# Exploring a nanobody's interface with transaldolase

The target is a bacterial transaldolase: MKLIQDLAKAGVKQNVTALMTLEQVRDVTHALAHGPSAYISVFAGRIADTGCDPLSIMRDALTIMQPYAQLELIWASPRELLNVIQADEIGCHIITVTNDILKKLETIGKDLMEFSLETVKMFRSDAIAAGFELVISEEEAFV

The starting nanobody, numbered sequentially along its chain: QVQLQESGGGLVQPGGSLRLSCAASGTILSLNTLGWYRQAPGKERELVASIFADGWTDYAESVEGRFTISRDNVKNTLYLQMNSLKPEDTAMYYCRDFNTKSWGQGTQVTVSS

Folding the sequences together gives this model.
Amino acid sequence: MKLIQDLAKAGVKQNVTALMTLEQVRDVTHALAHGPSAYISVFAGRIADTGCDPLSIMRDALTIMQPYAQLELIWASPRELLNVIQADEIGCHIITVTNDILKKLETIGKDLMEFSLETVKMFRSDAIAAGFELVISEEEAFV
Amino acid sequence: QVQLQESGGGLVQPGGSLRLSCAASGTILSLNTLGWYRQAPGKERELVASIFADGWTDYAESVEGRFTISRDNVKNTLYLQMNSLKPEDTAMYYCRDFNTKSWGQGTQVTVSS
């Protein structure tokens, strides 16, 4: 925290990253309070990897940062397209989007019945082809 | 229901002191991030002081050393002690609960010779 505060006093614009706890968000917010514009990156995907719901943590982080308009929150390590919608809904400033998530942007609002049918057709097609590609194939759970 | 009620404003001479109070119901102030804002005529509302749940406080440069934000967890009340008041401190003062996104109705502070 001391280094972050010293850099902020020196006018250095920072991206303080790898945060996962609200205590960390609070401490970094205090260190940046009087400095220039800065980003606070919370690794929401890493939080989710522990079985915790990151949405409540991200929402509370925004509240902690709210007095300081120069600070912006980054939703880091998203795991799914839903995280983009969630970030938008809570007013999160920035989300880092992977290539996999970018490819899924075209499916926003897709009819779920239609999508279900397409998924079943895809599994049928993959099963027919499995004899040629068994060595390199990995089957995904079908629900 | 969250309700915030400011009091303690009034007319005071330059160099005087006032203590503003913000009584809360429907929320527990000790758990929240809180602030005092002020709005002078013709100006935008500006943050004057903030206090975090862990007790950390912060002040606008224009009031640092003269104003003190505090809270009484037993009375569920937020305070702003204003010392060495100047004419430029004249404004409507509002308390803000950032967690509930609630505002009080405001209390007028007027510093005039």

All structures and effects on binding here are a prediction model's presumably reasonable guesses, not measurements.

## T33V/Y59Q

Problem: The binder's T33 in CDR1 only grazes target P67, and its Y59 in CDR2 hardly reaches target H34. What does T33V/Y59Q do?

Solution: The pair is predicted to boost binding greatly and becomes the baseline. V33 rests against target T63 and P67, while Q59 stays marginal. Added nonpolar contact from valine is a plausible reason, though this candidate cannot separate the two changes.

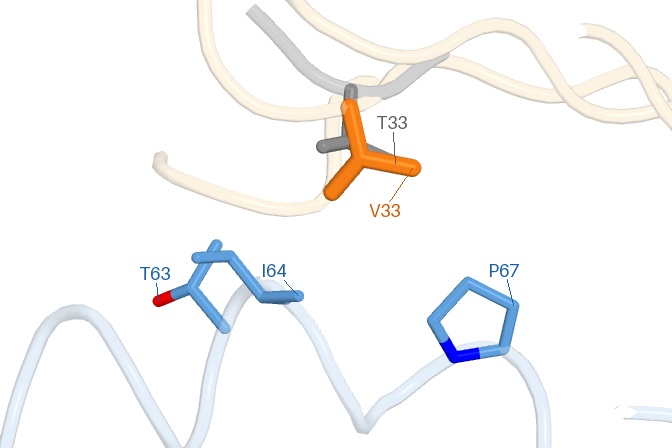
T33V beside target T63, I64 and P67, with the old side chain gray, the new one orange and target residues blue. In every panel, a dashed line is a polar contact in that particular model; the text counts only contacts that most of the models share.

## W56N

Problem: W56 in the binder's CDR2 lies against target H30. How does the smaller, polar side chain of W56N fare?

Solution: The modelled interaction gets much weaker, so W56 stays. No reliable binding arrangement emerges, probably because a small amide cannot cover the histidine as tryptophan's broad ring does.

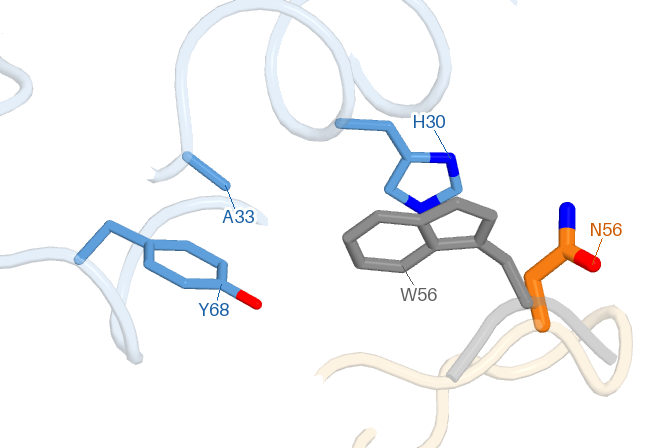
W56N laid onto the baseline's pose, with target H30, A33 and Y68.

## F98L

Problem: The binder's F98 in CDR3 presses on target Q66 and P67. F98L keeps it hydrophobic but removes the ring. What follows?

Solution: This candidate is expected to be a weaker binder and is dropped. L98 touches the same residues, and binder N32 gains contact with target T63, so the contacts alone do not explain the loss.

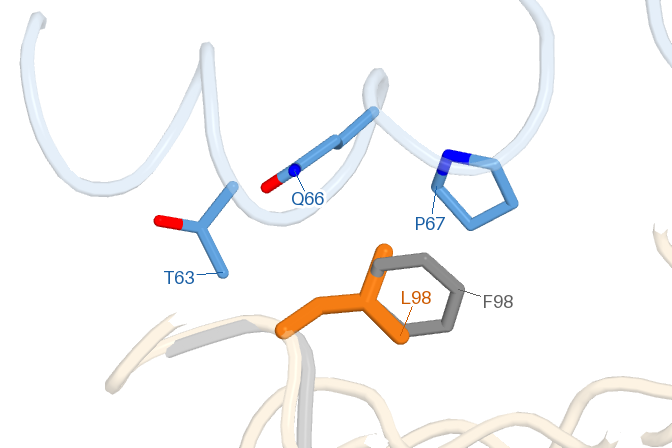
F98L with target T63, Q66 and P67.

## D54T

Problem: Binder D54 in CDR2 lies against target R26 and forms a salt bridge with it, but also sits near the negative target D27. What does removing its charge with D54T do?

Solution: The change is predicted to diminish binding, and D54 stays. T54 only skims target R26 and H30. Binder W56 gains contact with target Y68, while binder V33 loses target T63. The attraction to R26 seems to outweigh any repulsion from D27.

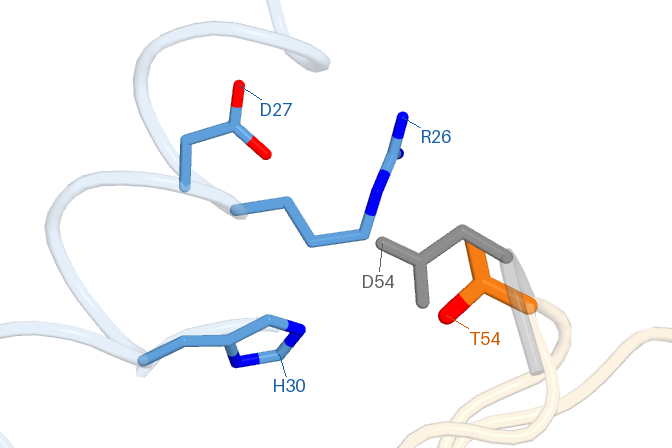
D54T with target R26, D27 and H30.

## W56T/D58Y

Problem: In the binder's CDR2, W56 covers target H30, while D58 leans on target H34 and hydrogen bonds to it and to target Y68. What happens when W56T/D58Y moves the aromatic bulk along the chain?

Solution: A far weaker binder is expected, and the baseline stands. The candidate cannot be placed with confidence. Losing the tryptophan's surface, the aspartate's hydrogen bonds or both could be responsible.

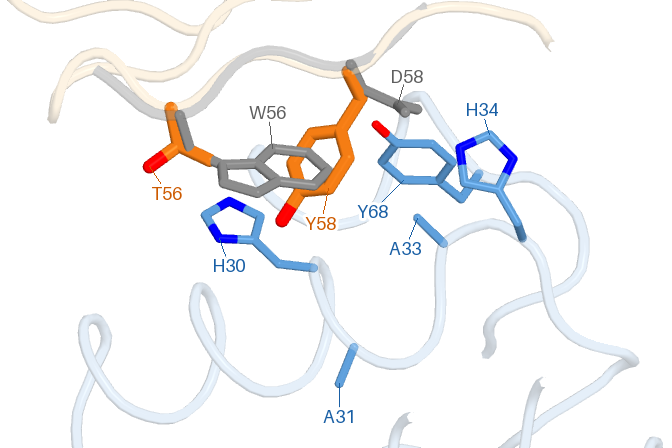
W56T/D58Y laid onto the baseline's pose, with target H30, A31, A33, H34 and Y68.

## D58V

Problem: D58V puts a nonpolar side chain where the binder hydrogen bonds to target H34 and Y68, leaving W56 intact. Which way does the prediction move?

Solution: Predicted binding falls sharply, so D58 is kept. No dependable complex appears. Valine's side chain cannot hydrogen bond, which suggests that these polar links help anchor the binder.

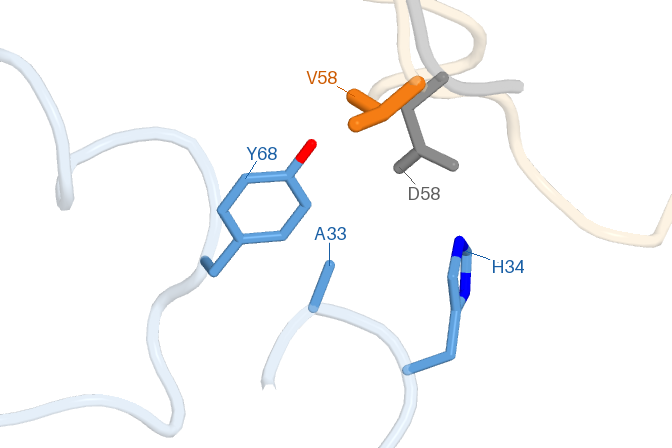
D58V laid onto the baseline's pose, with target A33, H34 and Y68.

## V33S

Problem: Binder V33 in CDR1 sits against target T63 and P67. What comes of the small hydroxyl side chain of V33S?

Solution: The modelled interaction gets weaker, and valine remains. S33 makes no lasting contact with the target, although binder R96 and the backbone of binder F98 gain hydrogen bonds to target Q66. These apparently do not repay the lost nonpolar packing.

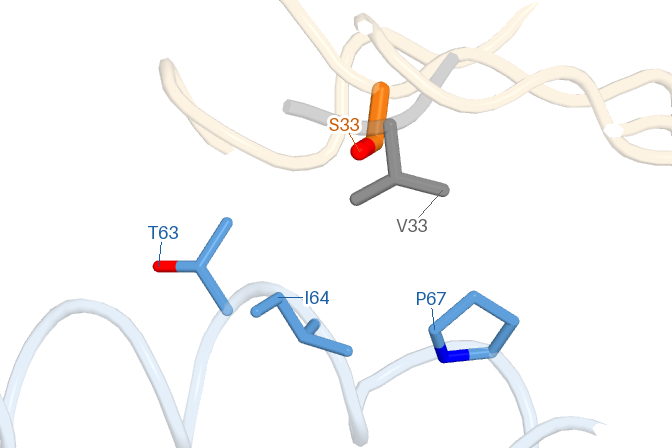
V33S with target T63, I64 and P67.

## D54N

Problem: Binder D54 pairs with target R26, close to target D27. D54N keeps nearly the same shape without the charge. What is the effect?

Solution: This change is predicted to diminish binding greatly and is discarded. The binder's placement becomes uncertain. Together with D54T, this points to the negative charge as the useful feature.

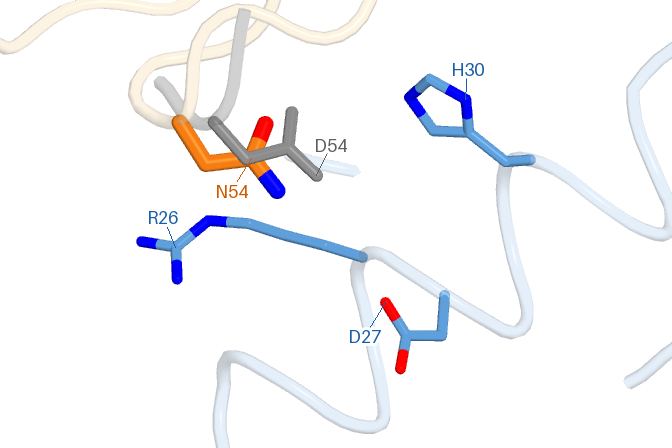
D54N with target R26, D27 and H30.

## F52L

Problem: The binder's F52 in CDR2 nestles among target R26, H30, I64 and Y68. How does the smaller, aliphatic side chain of F52L compare?

Solution: The candidate is expected to be a much weaker binder, leaving the baseline unchanged. It finds no convincing position on the target. Leucine probably lacks the reach and flat face needed to span these residues.

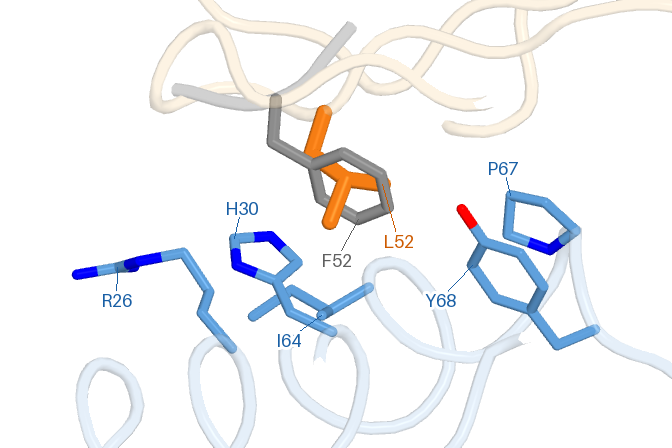
F52L with target R26, H30, I64, P67 and Y68.

## F52Y

Problem: F52Y adds a hydroxyl to that same binder ring amid target R26, H30, I64 and Y68. What does a polar tip do here?

Solution: The modelled interaction gets stronger, and F52Y joins T33V/Y59Q in the baseline. Y52 keeps the contacts with target H30, I64 and Y68 and hydrogen bonds to the backbone of I64, the likely source of the gain. It no longer touches target R26. Elsewhere, binder V33 loses target T63, and binder D54 is no longer close to target D27, which may also help.

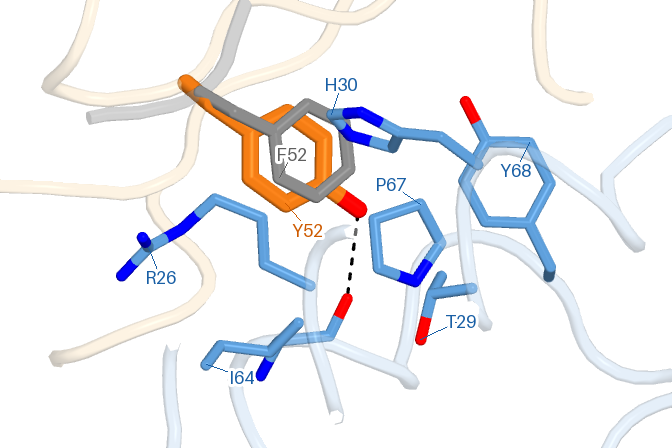
F52Y with target R26, T29, H30, I64, P67 and Y68.

## S50A/F98V

Problem: Binder S50 in CDR2 hydrogen bonds to target Y68, and binder F98 covers target Q66 and P67. What results from trimming both with S50A/F98V?

Solution: Binding is predicted to drop steeply, so neither change is kept. A50 touches target P67 but loses the hydrogen bond, and V98 shifts to target T63 and Q66. Binder V33, Y37 and D58 gain contacts with target T63, Q66 and Y68 respectively, while binder N99 loses T63. The missing hydroxyl and the missing ring may each contribute.

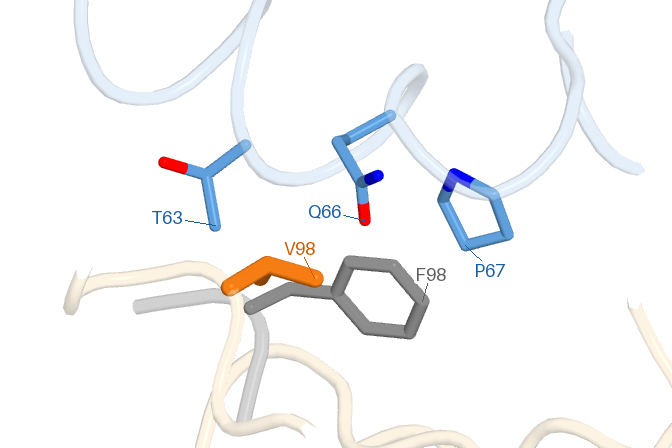
F98V with target T63, Q66 and P67.

## W56F

Problem: Binder W56 still rests on target H30. How does the smaller aromatic ring of W56F perform?

Solution: Expect a weaker binder, so tryptophan stays. F56 also touches H30, but presumably offers it less surface. The loss is milder than with W56N on the earlier baseline, consistent with a preference for a large ring.

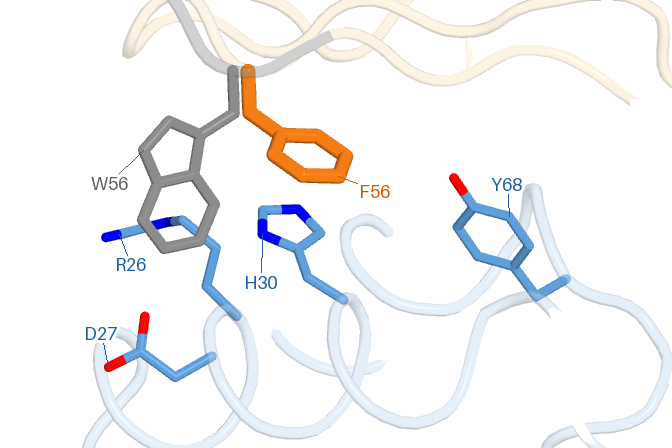
W56F with target R26, D27, H30 and Y68.

## Y52T/D54Q

Problem: Binder Y52 contacts target H30, I64 and Y68 and bonds to the I64 backbone, while binder D54 lies against target R26. Y52T/D54Q shortens the first and makes the second longer and neutral. What happens?

Solution: The modelled interaction gets far weaker, and the baseline holds. No trustworthy arrangement is found. The earlier single changes suggest that both the ring and the charge matter, though their shares here are unknown.

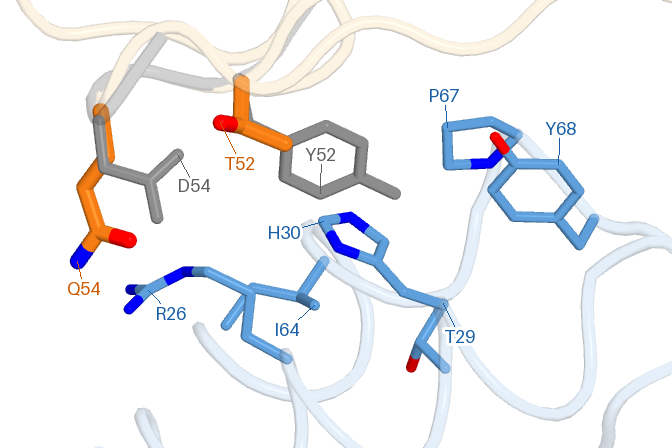
Y52T/D54Q laid onto the baseline's pose, with target R26, T29, H30, I64, P67 and Y68.

## F98N/N99R

Problem: In the binder's CDR3, F98 meets target Q66 and P67, and N99 meets target T63. How does the more polar, positively charged loop of F98N/N99R fare?

Solution: The pair is predicted to diminish binding substantially and is set aside. N98 touches only target T63, and R99 finds no consistent partner. The loop's lost hold on Q66 and P67 is a likely cause, but arginine may carry its own cost.

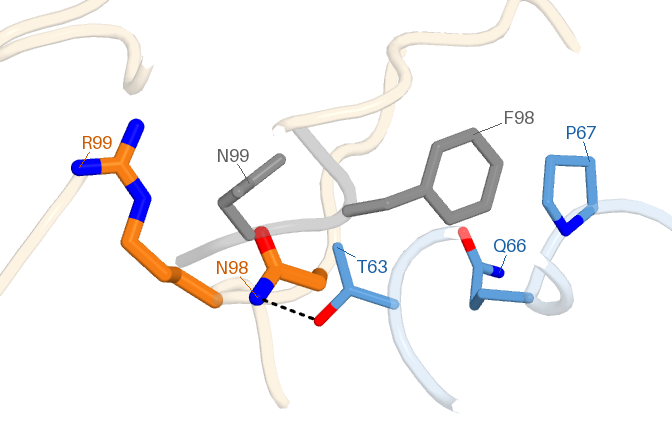
F98N/N99R with target T63, Q66 and P67.

## V33Y/W56H

Problem: Binder V33 touches target P67, and binder W56 touches target H30. V33Y/W56H enlarges one and shrinks the other. What is the net effect?

Solution: This candidate is expected to bind much more weakly and is not adopted. Its position on the target is unresolved. Tyrosine may crowd P67, histidine may cover too little of H30, or both.

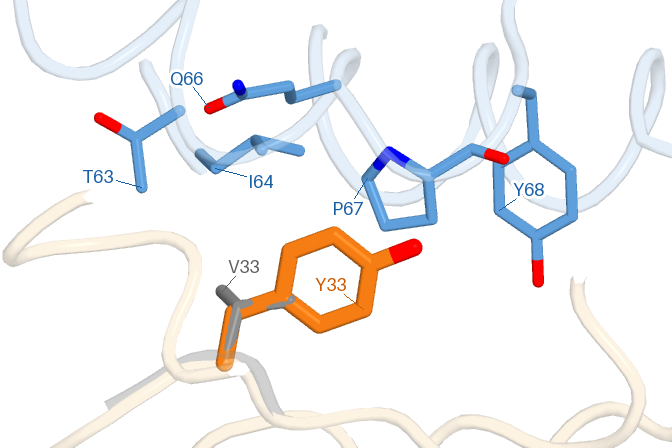
V33Y laid onto the baseline's pose, with target T63, I64, Q66, P67 and Y68.

## The final design: T33V/F52Y/Y59Q

The best design is predicted to bind far more strongly than the start, with moderate confidence in its modelled interface.

Its sequence: QVQLQESGGGLVQPGGSLRLSCAASGTILSLNVLGWYRQAPGKERELVASIYADGWTDQAESVEGRFTISRDNVKNTLYLQMNSLKPEDTAMYYCRDFNTKSWGQGTQVTVSS

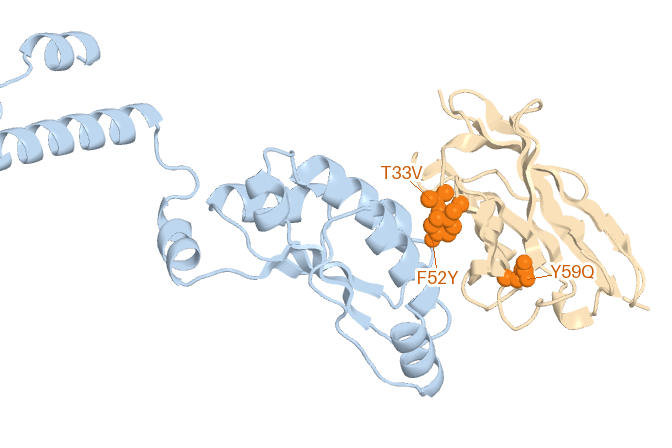
The whole final complex, with the target pale blue, the binder pale orange and the side chains of T33V/F52Y/Y59Q as orange spheres.

## What this target wants

The predictions favor aromatic side chains on the binder: tyrosine at 52 to fit among target H30, I64 and Y68 and bond to the I64 backbone, tryptophan at 56 over target H30, and phenylalanine at 98 over target Q66 and P67. A compact nonpolar valine at 33 joins the binder's framework L47 against P67.

Around these, they favor aspartate at 54 beside target R26 and at 58 for hydrogen bonds to target H34 and Y68. Binder S50, which bonds to Y68, and N99, which touches target T63, look worth keeping, though neither is changed alone. Binder Q59 has no evident role at the interface.

The changes to avoid, by these predictions, are shrinking or removing the rings, neutralizing position 54, making position 58 nonpolar, and putting a small polar residue at 33.